# Mutational analysis of a minibinder against a HAD-IIB family hydrolase

The target was a HAD-IIB family hydrolase from a Deltaproteobacteria bacterium. Its site comprised a helix bearing charged and hydrophobic side chains, the following loop and strand, and a neighbouring helical patch.

Target sequence: MSGNAKRRLFPQNSTSSLIPSRLVIITDLDGTLLDQQTYSYEAAVPAIGKLKSLGVPLILCSSKTGGEISALWKELSLKDPFIVENGGAIYCPARYFPFSLPAFKSKRSFRVLELGTDVRTLRQVLAEAAADCHATVKSFGTMSVEEICALTGLMKDQATLARKREYDEPFLIDGGDRERLFRILIGKGLTVTHGDRFFHLLGSHSKGKAVRTLLDLYRQRDPSFVSVGLGDSANDLPFLMQVDRPVLVRKKDGSWDTEVTAAISGIERTRAVGPQGWREAVERILTEAGGSSL

Starting 76-residue binder: MLRAQIVNDNGKPYLYLAMEGGDPSIVLELNREQFAAFMRLLMNGDDDEEALLRVLERTGLATEEVRRFLEAVRRR

In silico complex, binder last:
């Protein structure tokens, strides 16, 4: 009588959930919650406010560093866990869950689960692989803050935080044999993914594995919830495939990511772009979850 | 040990099949149906060699070169 009893597909009676189960919202940042060019979340503020007033967790999940995400997290006055550097670590506020987190380690006011490979190792392997295949690479480890500003449009303070990587090395390939570079990196057990502007070199971690781990913790607290994931690009597929209700946010150019629509047939899409589309979807989801309970 | 992952490069998805330790490897450009099949396989952690070969066969990508590569991986 082990864990398979928890996989019964017939939970309580069919009417026990007339009021929708609790929601957990997981979101990417750039191009989703944040405007792709300005990094503004202002269009999403009304929906963020509704989530907070209803006690719905909002989980930031992004390629951004712990410094970048915690700054935004504080600015938005969020209290929920967040996922940094494409799943490199899960940051959980102390005492957020009513049970112990033995695999997590204390780091100031957070309990942190480290899932990623040390960025110094990533940088060493990237440099060696690039040399071996005569590829020319520029990475956050070799760029100045000014170069990062020029490439990303970030303000200097933001770019400084973006450069302080622990588990994820963003890079560009300026020349040489890109296919062979990727073959070497993958052969060494590393993961290569592509965001909006950069390739990202990662260890064996992913947004998908990190989100699954966090959702298991939420399930331990409350087995009856609905997870919602919002993203705009193929970099989000790892976690979009782990949630109950994935949402594809429309890109600035008016399109939806073709890799996402190919991988998740019939995925829910927003009509509006970026944070306005994010707001559109979240407000729709909240209306559906709460409208019949009154 | 065999490693498989999809890399998007210039807007096109490529399946990389690599042995631990780097070269040699196989790189396959995927169409939409092939991409969907491999994305479901790989993102769900369902990446054992038999499942991978079965998807390669179903999607028309199990060429003789690919089979030889997989045989070489098994012999290590």
């Amino acid at each position: 009588m082990s864990g398979n009893a928890k996989r019964r597909l017939f939970p309580q009676n069919s009417t026990s959930s007339l009021i929708p189960s609790r929601l957990v919202i997981i979101t990417d940042l750039d191009g989703t919650l944040l405007d792709q060019q300005t990094y503004s979340y202002e269009a999403a503020v009304p929906a963020i406010g509704k989530l907070k007033s209803l006690g719905v967790p909002l989980i930031l999940c992004s390629s951004k560093t712990g410094g970048e995400i915690s700054a935004l997290w504080k600015e938005l006055s969020l209290k929920d866990p967040f996922i940094v550097e494409n799943g490199g670590a899960i940051y959980c506020p102390a005492r957020y869950f009513p049970f112990s987190l033995p695999a997590f380690k204390s780091k100031r006011s957070f309990r942190v689960l480290e899932l990623g490979t040390d960025v110094r190792t990533l940088r060493q392997v990237l440099a060696e692989a690039a040399a071996d295949c005569h590829a020319t690479v520029k990475s956050f480890g070799t760029m100045s803050v000014e170069e990062i500003c020029a490439l990303t449009g970030l303000m200097k303070d933001q770019a400084t935080l973006a450069r302080k990587r622990e588990y994820d090395e963003p890079f560009l390939i300026d020349g040489g044999d890109r296919e062979r570079l990727f073959r070497i990196l993958i052969g060494k057990g590393l993961t290569v993914t592509h965001g909006d502007r950069f390739f990202h070199l990662l260890g064996s971690h992913s947004k998908g594995k990190a989100v699954r781990t966090l959702l298991d913790l939420y399930r331990q607290r409350d087995p009856s919830f609905v997870s919602v994931g919002l993203g705009d690009s193929a970099n989000d597929l790892p976690f979009l495939m782990q949630v109950d209700r994935p949402v594809l946010v429309r890109k600035k150019d008016g399109s939806w990511d073709t890799e996402v629509t190919a991988a998740i047939s019939g995925i829910e899409r927003t009509r509006a772009v970026g944070p306005q589309g994010w707001r559109e979807a979240v407000e729709r989801i909240l209306t559906e979850a709460g409208g019949s309970s009154l | 040990m065999l490693r498989a992952q999809i890399v998007n490069d210039n807007g096109k998805p490529y399946l990389y099949l690599a042995m631990e330790g780097g070269d040699p490897s196989i790189v396959l450009e995927l169409n939409r149906e092939q991409f969907a099949a491999f994305m479901r396989l790989l993102m769900n952690g369902d990446d054992d060699e038999e499942a991978l070969l079965r998807v390669l066969e179903r999607t028309g990508l199990a060429t003789e070169e690919v089979r030889r590569f997989l045989e070489a991986v098994r012999r290590r």

All structures and outcomes were computed predictions, and none was measured.

Initially, the binder's sheet and loops lay against target residues between Arg178 and Val192, while its first helix met the patch around target Leu237, Met241 and Ala263. Residues numbered above 76 always belong to the target.

## 1. Q5M

In the Q5M variant, predicted recognition of the target was far poorer than in the starting design. Gln5, in the binder's first strand, had rested against target Ile186 and Thr191 and hydrogen-bonded to the backbone of Leu190 and Val192. With methionine, the binder could not be placed reliably, probably because this side chain cannot replace the amide's hydrogen bonds.

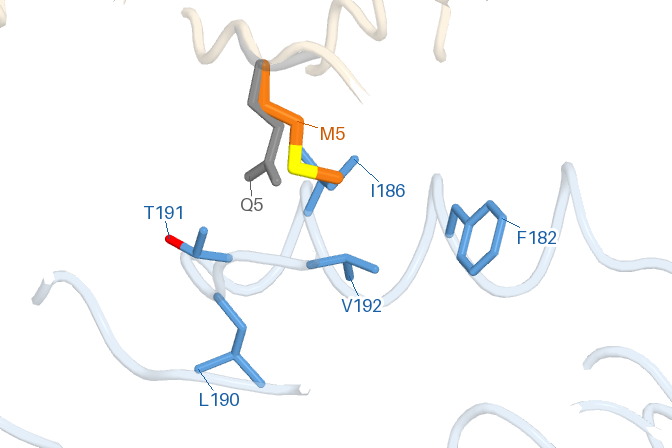
Q5M overlaid on the earlier pose, with the old side chain gray, the new one orange, and target Phe182, Ile186, Leu190, Thr191 and Val192 blue. The close-ups each come from a single predicted structure, whose polar contacts are dashed; the text counts only contacts that most of the models share.

## 2. R40E

R40E lowered predicted affinity relative to the starting design. Arg40, in the binder's first helix, had only grazed target Met241 and Ala263, yet glutamate left the binding mode uncertain. Such light contacts did not explain the loss.

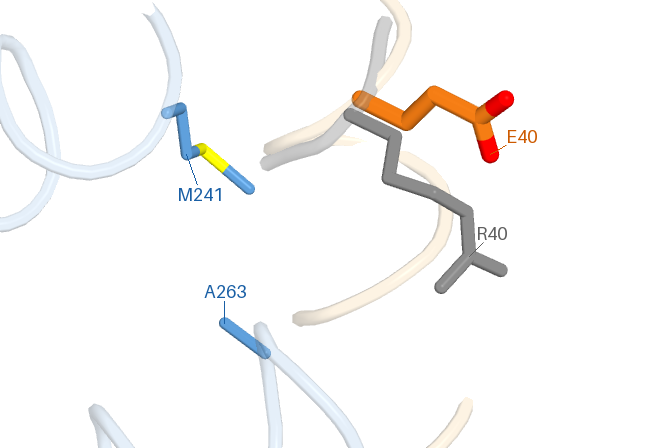
R40E with target Met241 and Ala263.

## 3. Y16R

With Y16R, modelled binding worsened greatly. Tyr16, in the binder's second strand, had lain against target Glu179, Phe182, Arg183 and Ile186, and no dependable arrangement emerged with arginine. A broad aromatic ring presumably covered this helix face better than a flexible, charged chain.

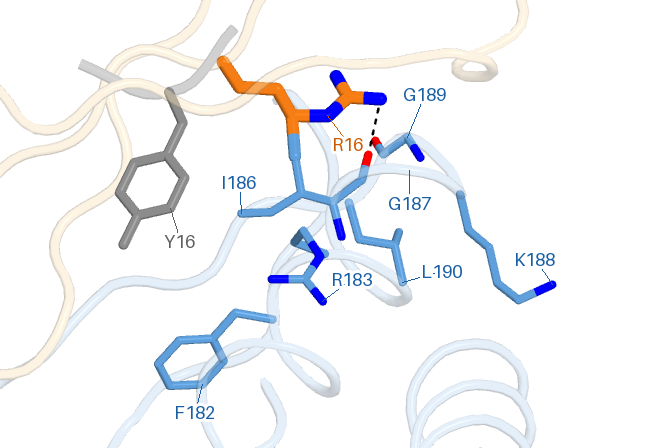
Y16R with target residues including Phe182, Arg183 and Ile186.

## 4. A36G

Against the starting design, A36G was predicted to win on binding, and it became the best design so far. Alanine and glycine at this first-helix position both brushed target Ala262 and Ala263. Elsewhere, binder Arg32 gained a hydrogen bond to target Thr261, and binder Arg3 reached Gly187. Removing the methyl group may have let the helix settle more favorably.

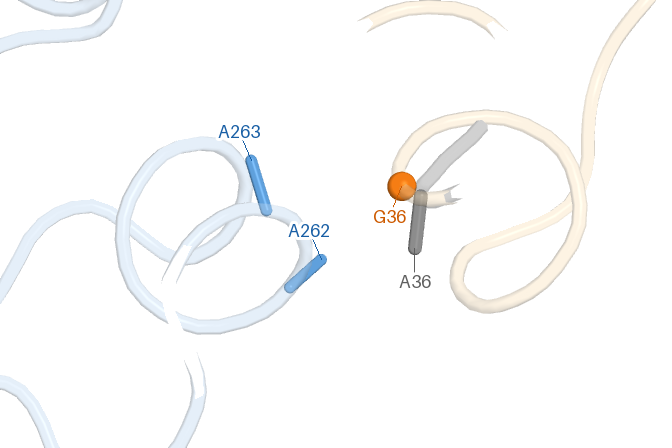
A36G with target Ala262 and Ala263.

## 5. R40I

In the R40I variant, computed recognition was poorer than in the best design so far. Binder Arg40 by now lay against target Met241 and hydrogen-bonded to the Ala263 backbone. Isoleucine scarcely reached Ala263, and binder Met39 lost its contact there. Arginine's length and hydrogen-bond donors, which neither isoleucine nor glutamate matches, probably suited this position.

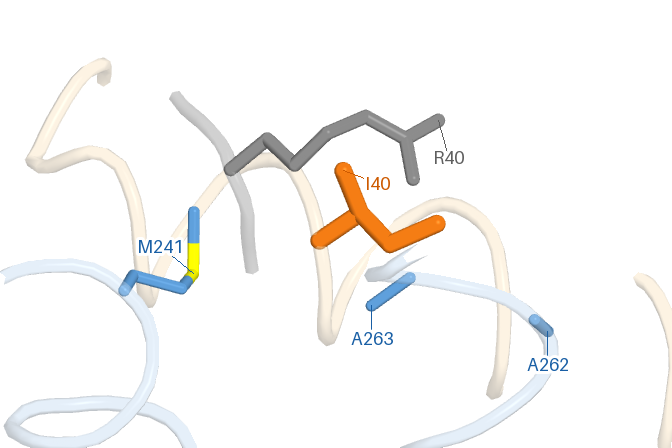
R40I with target Met241, Ala262 and Ala263.

## 6. G22F

Relative to the best design so far, G22F raised predicted affinity and was carried forward. Gly22, in a binder loop, had skimmed the target helix, whereas phenylalanine made no persistent contact. Nearby, binder Glu20 gained a backbone hydrogen bond with target Gly187, plus packing and a salt bridge with Lys188, while binder Asp23 lost its salt bridge to Arg180. The benefit seemed indirect, perhaps because replacing a flexible glycine reshaped the loop.

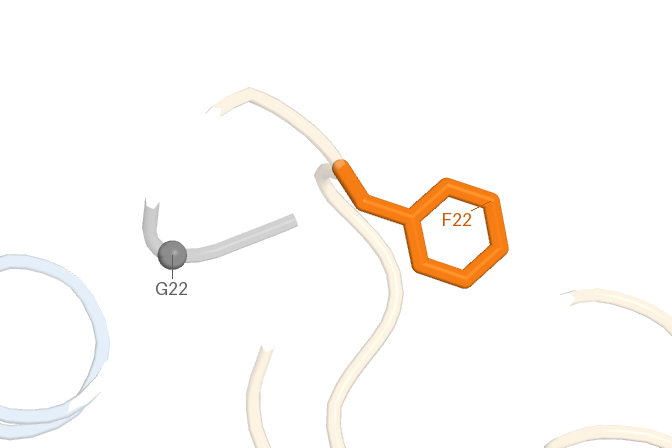
G22F with the earlier binder overlaid on the new pose and no target residue near enough to draw.

## 7. R3L

For R3L, predicted binding worsened sharply. Arg3, in the binder's first strand, had packed against target Ile186, Gly187 and Gly189, but leucine only grazed Ile186 and Gly189. Binder Glu20 lost its new contacts, although Asp23 regained its salt bridge and Ser25 made a backbone hydrogen bond to target Arg183. The long arginine may have helped hold this end of the binder against the target loop.

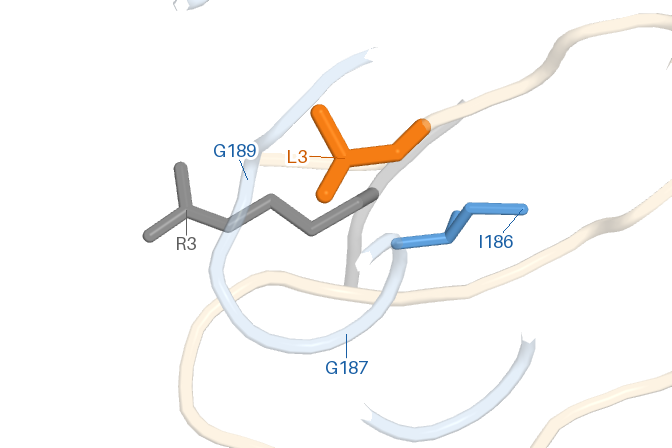
R3L with target Ile186, Gly187 and Gly189.

## 8. N8R/N10R/A51T

Against the best design so far, N8R/N10R/A51T won on predicted binding, and all three mutations were kept. In the binder's first strand, Arg8 replaced asparagine's hydrogen bond to target Glu259 with packing and a salt bridge. In the adjoining loop, Asn10 had lightly touched target Arg178, whereas Arg10 formed a salt bridge with Glu179 despite lying near the like charge of Arg178. Binder Asp9 also gained contact with target Phe199. Position 51, in the second helix, had no stable contact before or after. The new charge pairs plausibly helped, but no mutation was tested alone.

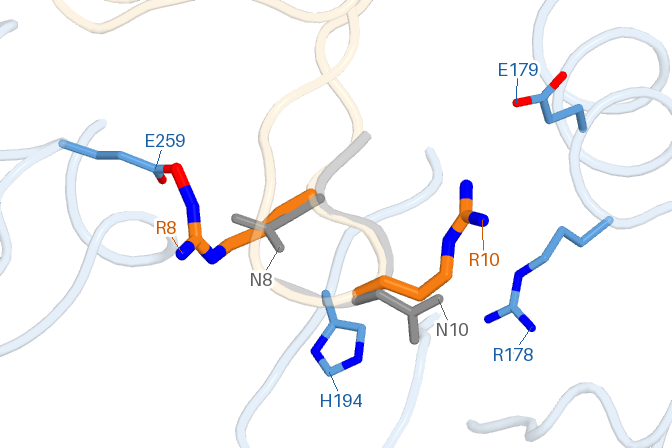
N8R/N10R with target Arg178, Glu179, His194 and Glu259.

## 9. Q5T

In the Q5T variant, modelled recognition was far poorer than in the best design so far. Binder Thr5 still met target Ile186 but lost Thr191 and the hydrogen bonds to the Leu190 and Val192 backbone. Contacts along the binder's first helix also shifted. Together with Q5M, this suggested a need for both reach and polarity, since threonine is short and methionine lacks an amide.

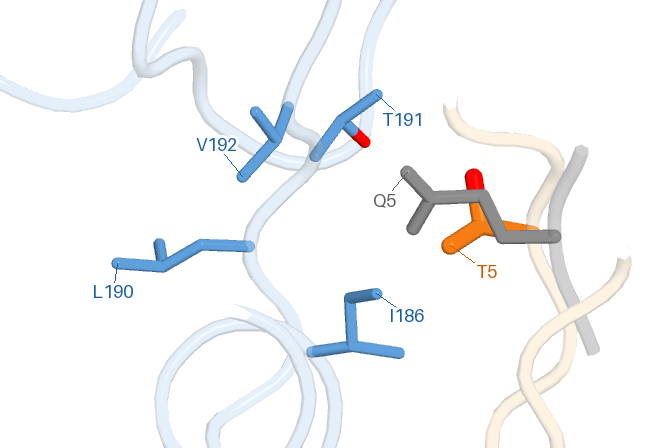
Q5T with target Ile186, Leu190, Thr191 and Val192.

## 10. V27Y

V27Y greatly lowered expected affinity relative to the best design so far. Val27, in the binder's third strand, had rested on target Arg183. Tyrosine lay against Glu179 instead, and binder Arg32 lost its hydrogen bond to target Thr261. The ring may have been too bulky to sit where valine had.

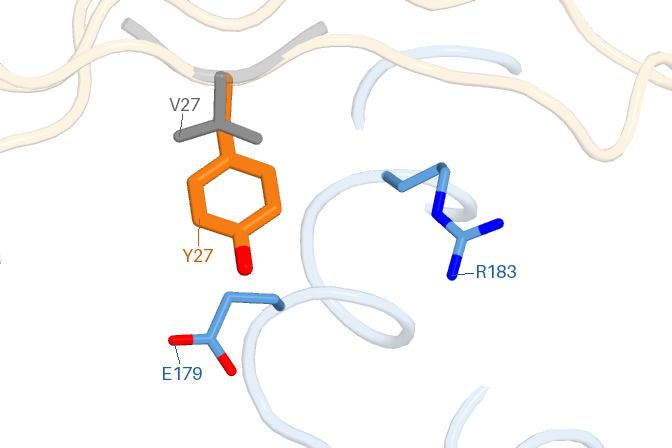
V27Y with target Glu179 and Arg183.

## 11. V7I/I26V/M39R

With V7I/I26V/M39R, computed binding worsened. In the binder's first strand, Ile7 kept valine's contacts with target Phe182 and Val192 and added Ile186. Third-strand position 26 made no lasting contact in either form. In the first helix, Arg39 exchanged methionine's packing against target Leu237 and Ala263 for a hydrogen bond to the Ala234 backbone. Binder Asp9 lost contact with Phe182, and Arg32 with Thr261 and Ala262. Placing a charge on a hydrophobic patch was a possible cause, though the mutations' effects could not be separated.

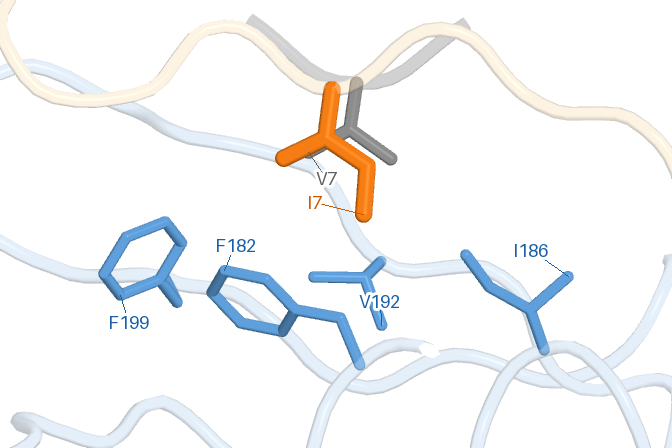
V7I with target Phe182, Ile186, Val192 and Phe199.

## 12. R3L

Against the best design so far, which now included N8R/N10R/A51T, R3L was predicted to lose heavily on binding. Binder Leu3 kept contact with target Gly187 but not Ile186 or Gly189. Binder Gln5 lost Thr191, Tyr16 lost Glu179, and Glu20 lost its backbone bond to Gly187. New backbone hydrogen bonds from binder Ser25 and Met43 apparently did not compensate. Both backgrounds thus suggested that Arg3 supported contacts beyond its own.

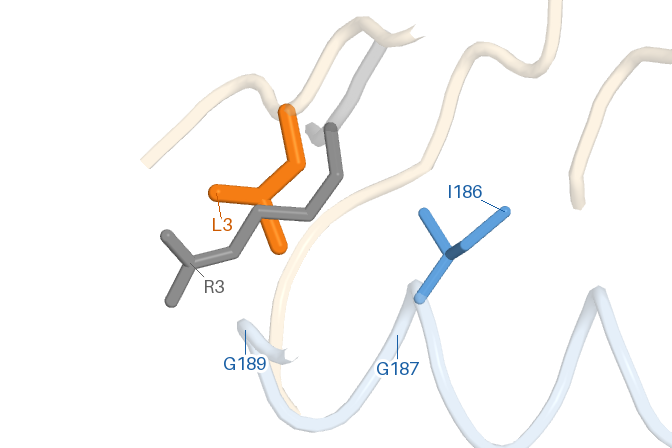
R3L with target Ile186, Gly187 and Gly189.

## 13. T59L

In the T59L variant, predicted recognition was about equal to that of the best design so far, and the mutation was not kept. Neither side chain at this position in the binder's second helix engaged the target steadily, consistent with the neutral result.

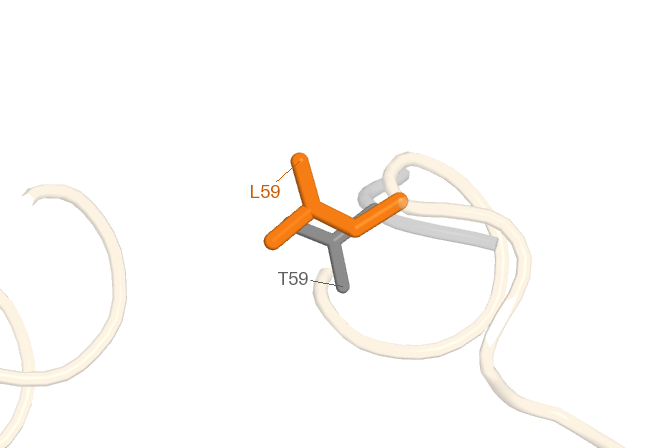
T59L, with no target residue near enough to draw.

## 14. V7G

Relative to the best design so far, V7G sharply lowered modelled affinity. Binder Val7 had nestled against target Phe182 and Val192, and with glycine no reliable complex was found. Glycine probably removed hydrophobic packing that both valine and isoleucine supplied, and may also have loosened the strand.

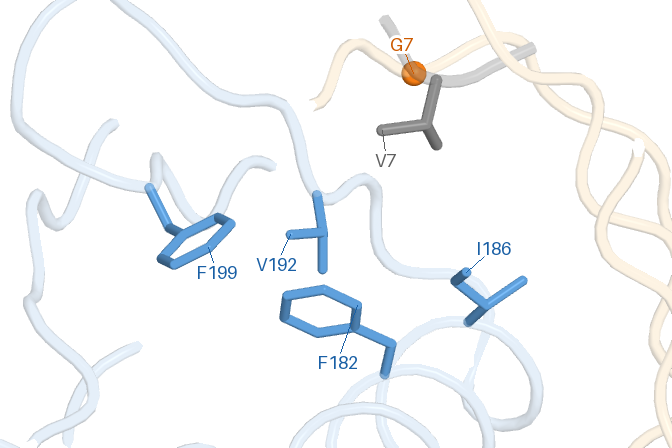
V7G with target Phe182, Ile186, Val192 and Phe199.

## 15. E20P

For E20P, predicted binding worsened. Proline in this binder loop lay against target Gly187 but lost glutamate's backbone hydrogen bond there, along with its packing and salt bridge with Lys188. Proline has neither a backbone NH nor a charge, which could account for the result.

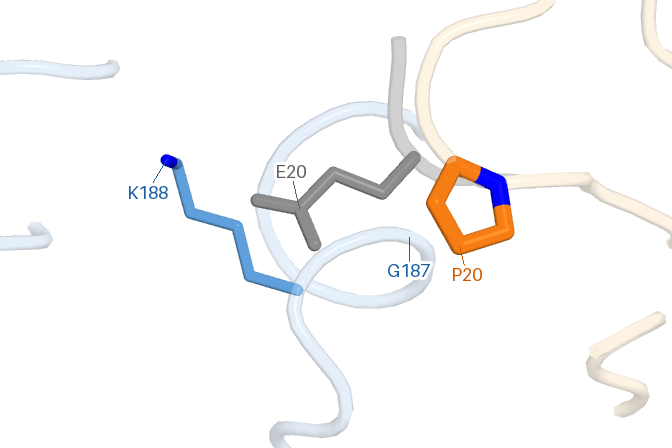
E20P with target Gly187 and Lys188.

## 16. I6L

Against the best design so far, I6L lost by a wide margin on predicted binding. Both side chains at this first-strand position only brushed target Val192. However, binder Val7 lost its packing against Val192 and Arg32 its hydrogen bond to Thr261, while Met39 gained contact with target Met241. Direct contacts did not explain the drop, but β-branched isoleucine may have held the strand in shape better.

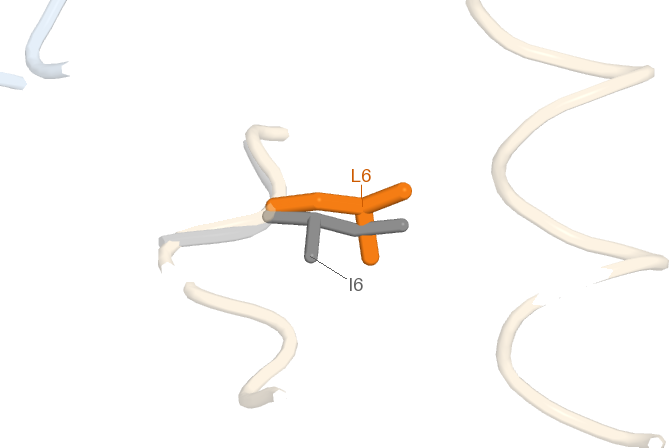
I6L, with no target residue near enough to draw.

## Best design and interface preferences

The best design overall carried N8R/N10R/G22F/A36G/A51T. It had a confidently modelled interface and was predicted to bind far better than the starting design.

Final sequence: MLRAQIVRDRGKPYLYLAMEGFDPSIVLELNREQFGAFMRLLMNGDDDEETLLRVLERTGLATEEVRRFLEAVRRR

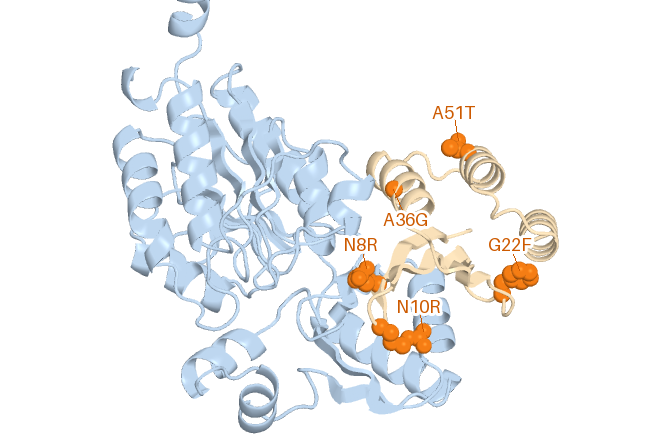
The final complex, with the target pale blue, the binder pale orange, and side chains that differ from the start as orange spheres.

The predictions favored a binder anchored by its sheet. This called for a long arginine at position 3, glutamine at 5 to reach the target backbone, isoleucine at 6, and a hydrophobic residue such as valine at 7 against target Phe182 and Val192. An aromatic Tyr16 and a compact Val27 covered the target helix. Around this core, the favored designs paired binder Glu20 with target Lys188 and, as part of a combined change, Arg8 and Arg10 with target Glu259 and Glu179. Phenylalanine was preferred to glycine at loop position 22, apparently indirectly. In the binder's first helix, the predictions favored glycine at 36 and a hydrogen-bonding arginine at 40.

They argued against leucine at binder positions 3 or 6, methionine or threonine at 5, glycine at 7, arginine at 16, proline at 20, tyrosine at 27, and glutamate or isoleucine at 40. Arginine at 39, facing the target's hydrophobic patch, was suspect but was never tested alone.